# Fitting a minibinder to archaeal IF-2 subunit beta

How does a small protein grip a surface that is both greasy and charged? This site on archaeal translation initiation factor IF-2 subunit beta combines a hydrophobic helix face, an acidic loop and a second helix with exposed backbone at its start. A binder has to cover the nonpolar parts while finding partners for any polar groups it takes out of water.

The target sequence: MDEKDYAKMLDSAIEQLPEVSDKTERFEMPVLKVLIIGNKTEIVNFSAASKHIRRDDKELLKYMSKELATFGELSGGKASFIGKFGSIAINDKFKKYVNSFVLCNECGKPDTSVVKSARQEFLKCEACGAKRPIAKS

The starting design, a helical minibinder of 65 residues: SRLRVERFYRYLVRKYGKQYEVDIAEMLDALVKEPTRRTARRIAKMIPPEQKPILLDVVLFILNQ

In silico complex, binder last:
């Protein structure tokens, strides 16, 4: 059975699962591509994904390192973290970052920036002008 | 049940190999917790093509719960 056959069978099986129609995603975020190599996890499109959400990859690295409780480093547009983390765990953390620090709650657009005032950080939307407080990363 | 999930996990690791043990655990954890089309489709977008047979086995297991 080849790749196309499994994809069709998977789609058919997924359609038998219940649908949660009252929950919708407003932003189609990029998917982080994850490879587990020995005792390390590599995210091959890390910097490209960070650029897509208009954030510095060093900031995303700092967040991901905290969330995974491990050391991470950037090299050649990729990130490497000590430990074994799968695609689901990595992308769940990335989704949490995007929802918390990138997406505007009012218009759902990612056209935002972080503004710091004293001990408080705010997310300012450049598309609709909305501003909200956020927890420090 | 938790025992059935653990037995199925071990079966999948045996079938597909130890190199996928983390991916298998994450798929099972996610779909046992939230057994929906949305969760399964999200996972399908994240994984490489060679893992699609694994996800199929997990979804079929969930459908038999």

All structures and binding effects here are computed, so treat them as reasonable guesses rather than measurements. Each mutant is built on the running best and compared with it. Mutations always refer to the binder.

## Mutant 1: I43A

The I43A mutant is predicted to bind far less strongly than the running best, our starting design. Ile43, in binder helix 3, rests against the target's Ile88. With alanine there, no reliable bound arrangement emerges. Trimming the side chain to a methyl group probably leaves a gap in a hydrophobic contact.

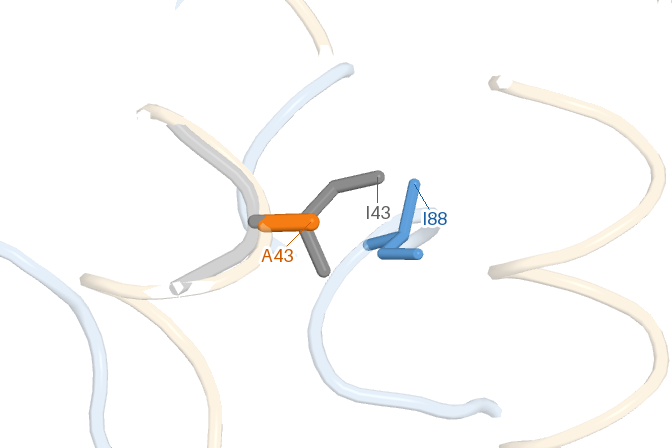
I43A laid onto the earlier design's pose beside target Ile88, with the old side chain gray, the new one orange and target residues blue. Each close-up shows one of several predicted models, with close polar atoms joined by dashes; the text counts only contacts that most of the models share.

## Mutant 2: R37K, I43R, K45R

The short version for R37K, I43R and K45R: likely worse binding. In binder helix 3, Lys37 keeps much of arginine's packing and the salt bridge to target Glu19, but loses the bridge to Glu15 and the hydrogen bond to Leu17's backbone. Arg43 gives up target Ile88, and Arg45 loses lysine's faint contact with target Val31. Both the thinner polar network and the lost hydrophobic contact could matter, but their effects cannot be separated.

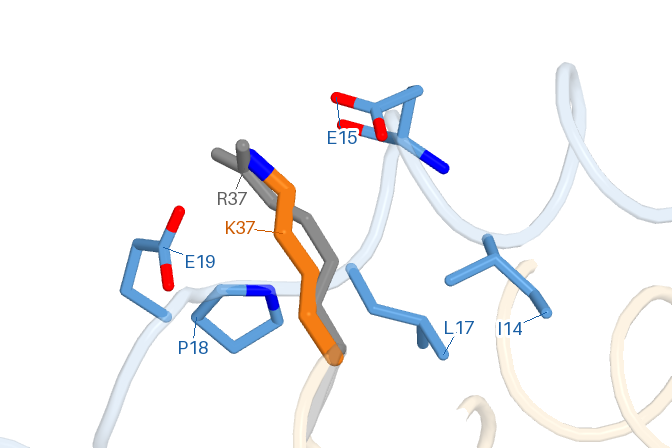
R37K near target Ile14, Glu15, Leu17, Pro18 and Glu19, with the old binder laid onto the new pose.

## Mutant 3: K52Y

With K52Y, the binder is expected to perform about like the running best. Lys52, in binder helix 4, lies against target Leu10, and tyrosine reaches Ala7 as well. A ring is a reasonable match for that nonpolar surface, but binder Met46 loses touch with target Ser87, and there is no clear net gain. The starting design stays.

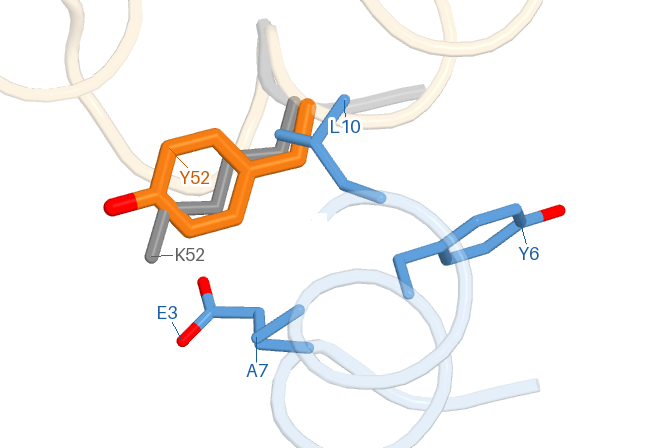
K52Y beside target Glu3, Tyr6, Ala7 and Leu10.

## Mutant 4: D23M

The binding outlook for D23M is likely to be strongly negative. Asp23, in binder helix 2, only grazes target Ile36, Gly86 and Ser87, yet methionine leaves the complex without a dependable pose. Such light contacts do not explain so large an effect.

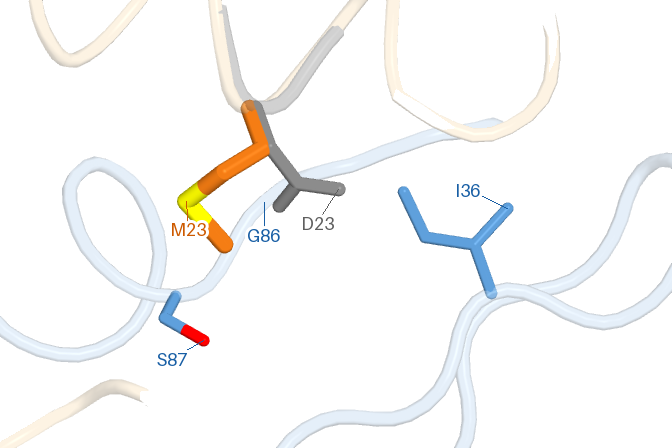
D23M laid onto the earlier design's pose near target Ile36, Gly86 and Ser87.

## Mutant 5: A44P

In our computational screen, A44P is predicted to weaken binding severely. Ala44 just brushes target Leu10, and the mutant finds no convincing placement. Proline lacks the backbone NH that a helix uses for hydrogen bonding, so it probably distorts binder helix 3.

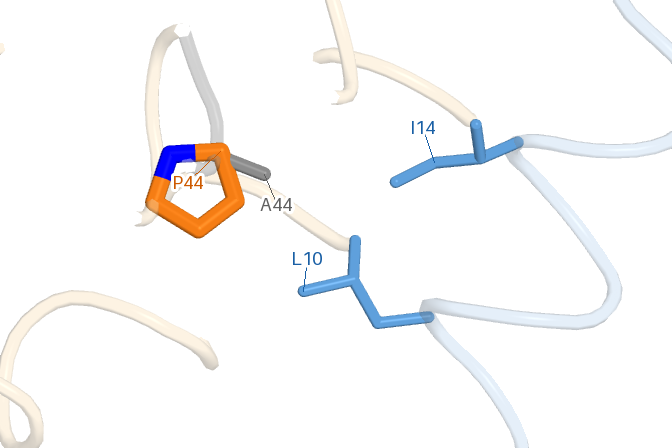
A44P near target Leu10 and Ile14.

## Mutant 6: R38S

The R38S mutant is modelled as binding about as strongly as the running best. Arg38, in binder helix 3, has no lasting partner on the target, and serine only skims target Val20. Elsewhere, binder Arg41 loses its salt bridge to target Glu19, and binder Met46 slips off target Ser87. The arginine seems dispensable, but the mutation is not kept.

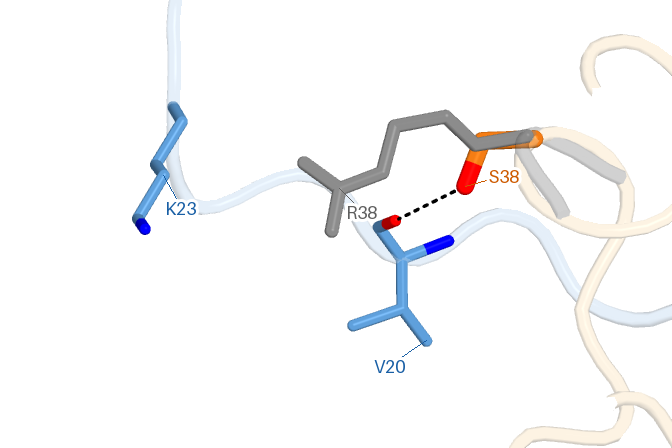
R38S near target Val20 and Lys23.

## Mutant 7: V22I, R38S, R42M

For V22I, R38S and R42M together, the forecast is better binding. Ser38 now hydrogen-bonds to target Asp22, Glu25 and Lys95, which suits a hydroxyl that can both donate and accept. Nearby in binder helix 3, Arg42 had a salt bridge to target Asp92 and a hydrogen bond to Asn91's backbone, but sat close to the positive Lys95. Methionine gives up those bonds, removes the like-charge pairing and packs against Asp92.

In binder helix 2, Val22 rested on target Ile36, Lys84 and Phe85, whereas isoleucine only grazes that area. R38S made little difference alone, so the gain appears to need at least one of its companions. All three are carried into the new running best.

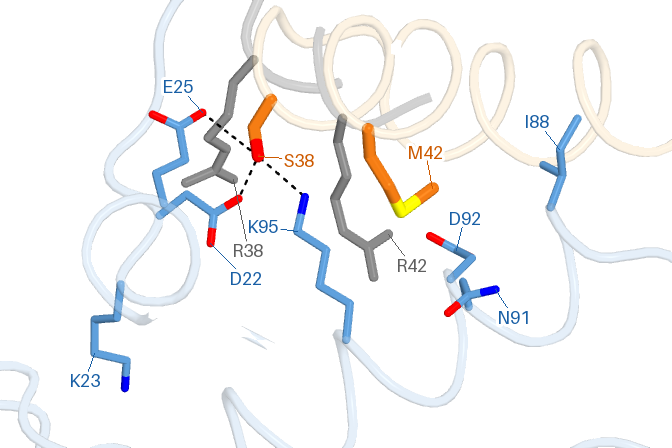
R42M and R38S among target Asp22, Glu25, Asn91, Asp92 and Lys95.

## Mutant 8: E26P, A40S, L56P

Carrying E26P, A40S and L56P, the binder is predicted to underperform the running best by a wide margin. Binder Glu26 had hydrogen-bonded to the backbone of target Gly86, Ile88 and Ala89. Binder Ala40 had covered target Ile14, and binder Leu56 had covered target Tyr6, Met9 and Leu10. No trustworthy pose remains. Prolines in helices 2 and 4 are plausible culprits, though no single mutation can be blamed.

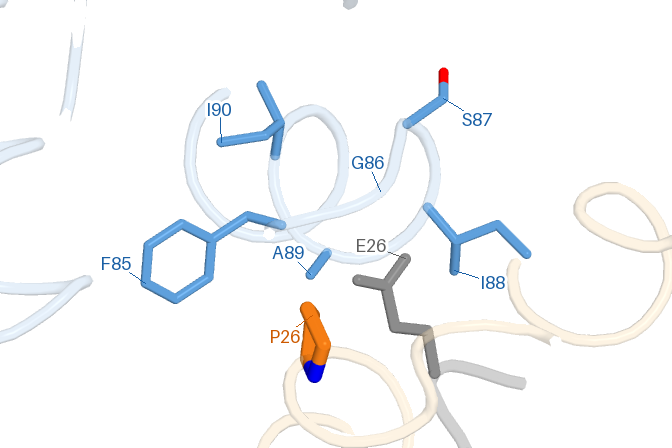
E26P laid onto the earlier design's pose beside target Phe85 through Ile90.

## Mutant 9: E26V

For E26V, the predicted binding outlook is sharply negative. Valine packs against target Ile88 and Asp92 but cannot replace glutamate's hydrogen bonds, and binder Ser38 loses hold of target Asp22. Glu26 meets the target where a helix begins, and backbone NH groups at such a spot lack helical partners. Its carboxylate probably caps them, which a hydrocarbon cannot do.

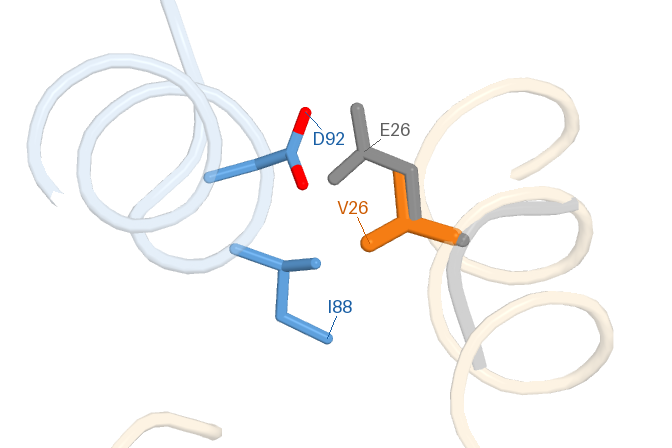
E26V with target Ile88 and Asp92, the old binder laid onto the new pose.

## Mutant 10: K52Y

On the current background, K52Y is predicted to strengthen binding. Lysine and tyrosine both pack against target Ala7 and Leu10 here, while binder Leu63 loses contact with target Ala13. The ring may cover the patch more snugly, but the contacts do not show why the same mutation was neutral earlier. Tyr52 joins the running best.

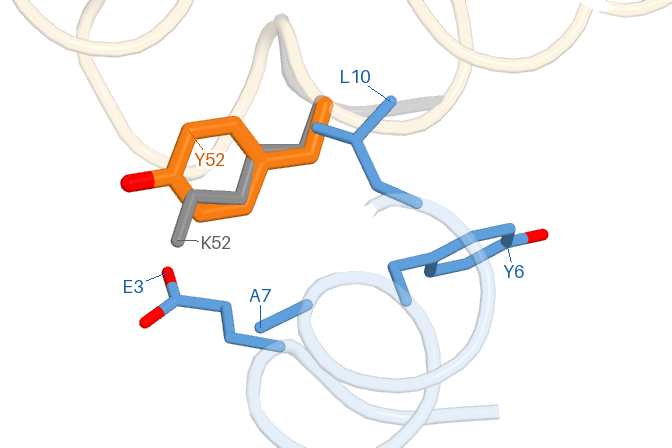
K52Y against target Glu3, Tyr6, Ala7 and Leu10.

## Mutant 11: R37H

The R37H mutant is expected to bind much less strongly than the running best. Histidine retains some packing and the backbone-to-backbone hydrogen bond with target Pro18. It loses the salt bridges to target Glu15 and Glu19, along with the hydrogen bonds to the backbone of Glu15 and Leu17. Binder Arg41 picks up target Asp11 and Ile14, evidently without making up the difference. Shorter and mostly neutral, histidine seems unable to span this acidic patch as arginine does.

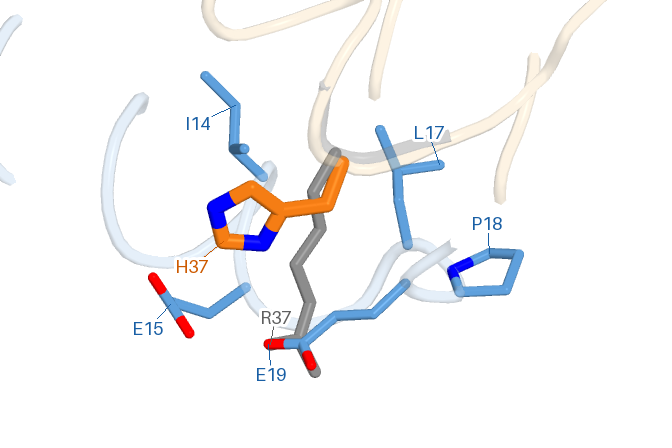
R37H near target Ile14, Glu15, Leu17, Pro18 and Glu19.

## Mutant 12: E26S

In short, E26S likely means far worse binding. Serine holds no steady contact where glutamate bonded to the target backbone. The binder shifts, its Met27 leaving target Ile88 and its Thr36 settling against target Glu19 and Ser21. Polarity alone seems insufficient, as serine has neither glutamate's reach nor its charge.

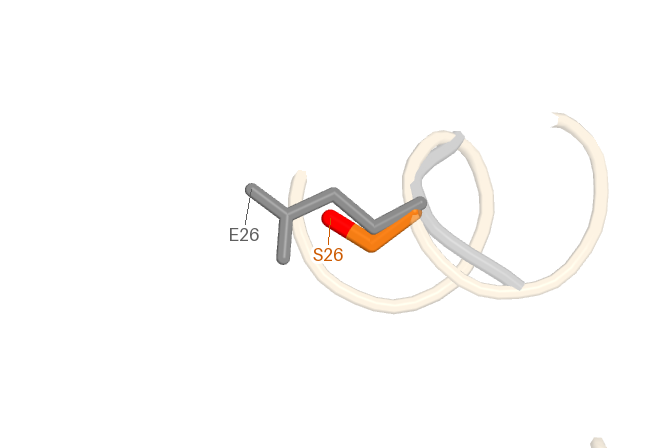
E26S with the old binder laid onto the new pose and no target residue close enough to draw.

## Mutant 13: L56Y

With L56Y, the modelled binder falls far short of the running best. In binder helix 4, tyrosine keeps leucine's contacts with target Tyr6, Met9 and Leu10 and adds Ala13. However, binder Arg37 loses its packing on target Leu17 and its salt bridge to Glu19, which instead bonds to binder Ser38. The larger ring may nudge the binder out of register, so that a local gain costs contacts farther away.

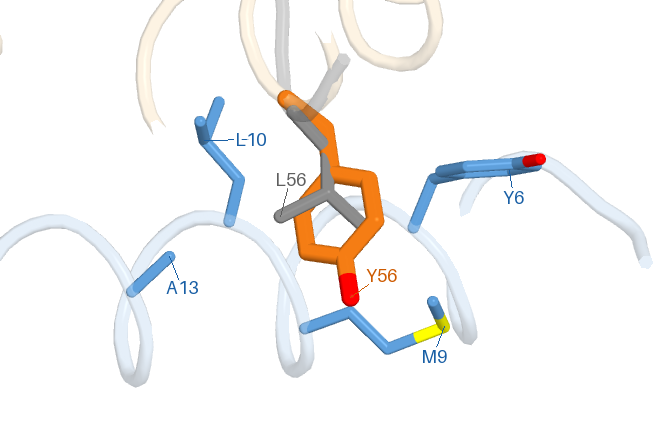
L56Y against target Tyr6, Met9, Leu10 and Ala13.

## Mutant 14: P48E

The binding outlook for P48E is likely positive. Position 48 lies in the loop between binder helices 3 and 4, and neither proline nor glutamate makes lasting contact with the target. Nearby, binder Met46 gains packing against target Ile88. A more flexible loop may let it settle there, though that is only an inference. Glu48 is kept in the running best.

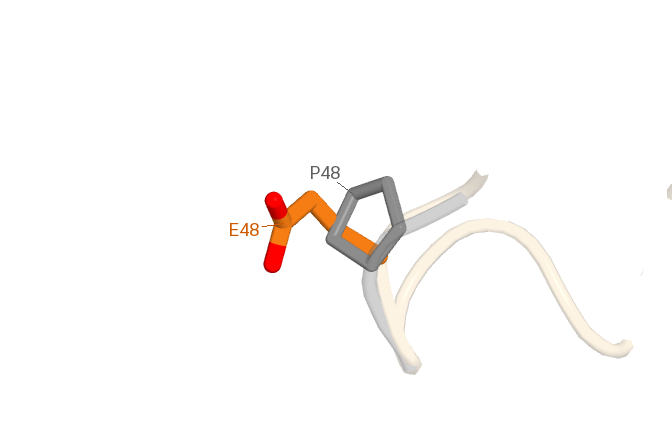
P48E, with no target residue close enough to draw.

## Mutant 15: E26Q, E34Q, T39F

Our screen predicts that E26Q, E34Q and T39F together weaken binding greatly. Gln26 loses the hydrogen bonds to the backbone of target Gly86 and Ala89. Gln34, in a binder loop, loses a salt bridge to target Lys96. In helix 3, Thr39 only grazed target Lys95, while phenylalanine packs on target Asp92, which binder Met42 no longer reaches. The result fits a need for negative charge at position 26, but the other mutations could contribute.

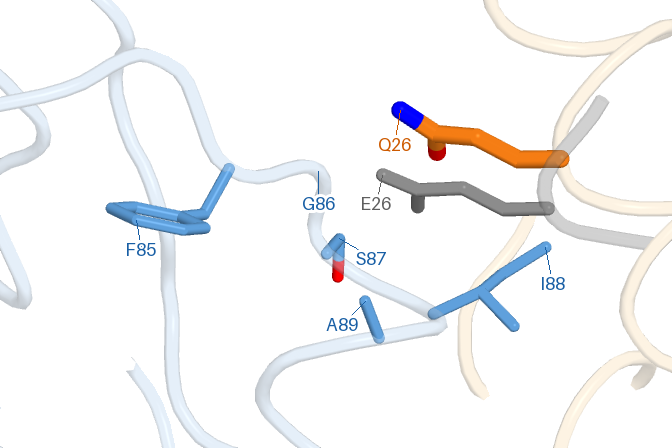
E26Q beside target Phe85, Gly86, Ser87, Ile88 and Ala89.

## Mutant 16: E26F

The E26F mutant is predicted to bind far more weakly than the running best. Like valine, phenylalanine lies against target Ile88 and Asp92 and offers the backbone no hydrogen-bond acceptor. Binder Met27 also loses target Ile88, and binder Ser38 loses target Asp22. Extra bulk apparently cannot stand in for the carboxylate.

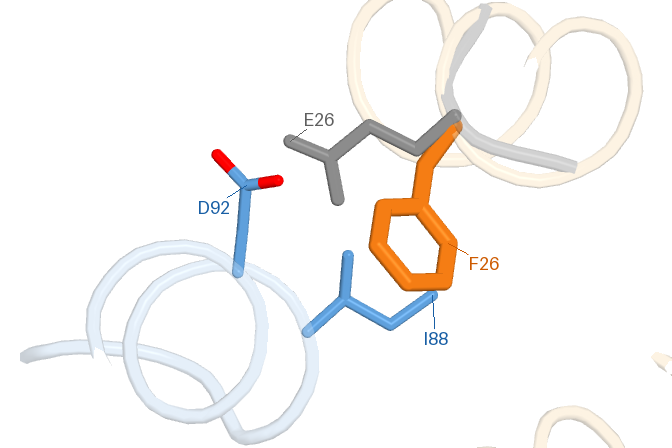
E26F with target Ile88 and Asp92, the old binder laid onto the new pose.

## Mutant 17: M46R

The short version for M46R: likely much worse binding. Met46, at the end of binder helix 3, nestles among target Val31, Ser87, Ile88 and Asn91. Arginine keeps none of these contacts, and the pose shifts, pulling binder Glu26 away from target Gly86 and Ile88. This uncharged pocket probably offers too little in return for taking a charged group out of water.

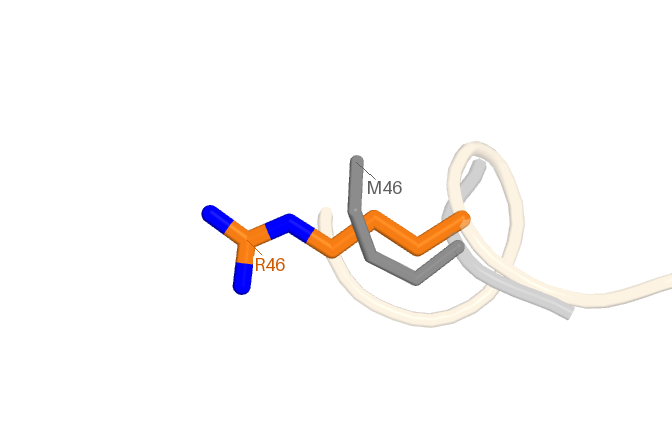
M46R with the old binder laid onto the new pose and no target residue close enough to draw.

## What this target wants from a binder

The best design overall is mutant 14, which carries V22I, R38S, R42M, P48E and K52Y. It has a confidently modelled interface and is predicted to bind far better than the starting design.

Its sequence: SRLRVERFYRYLVRKYGKQYEIDIAEMLDALVKEPTRSTARMIAKMIEPEQYPILLDVVLFILNQ

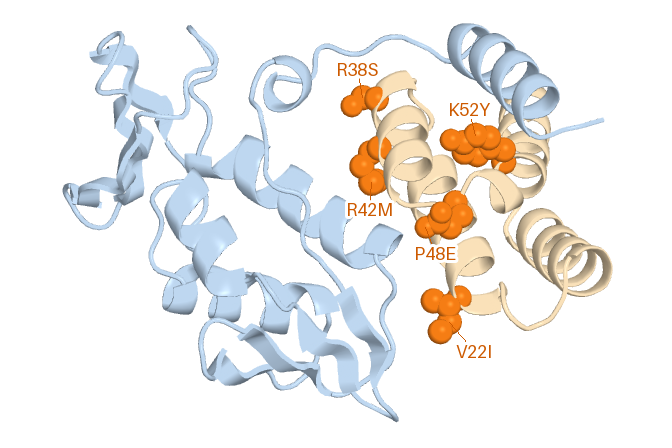
The whole final complex, with the target pale blue, the binder pale orange and side chains that differ from the start shown as orange spheres.

The predictions favor two charged anchors on the binder. Glu26 supplies a carboxylate to the target backbone around Gly86 and Ala89, and Arg37 reaches target Glu15 and Glu19 while bonding to the neighboring backbone. Every mutant that replaces either fares worse.

They also favor well-fitted hydrophobic side chains: binder Ile43 and Met46 around target Ile88, and binder Leu56 against target Tyr6, Met9 and Leu10. Tyrosine at binder position 52 suits target Ala7 and Leu10, although its benefit depends on the background. Binder Ser38 and Met42 are supported as a package with Ile22, while Glu48 seems to help indirectly.

The changes to avoid, by these predictions, are prolines within the binder's helices, shrinking Ile43, putting a charge at position 46, enlarging Leu56 to tyrosine and swapping Asp23 for methionine. Above all, they argue against trading the anchors' hydrogen bonds and charges for packing alone.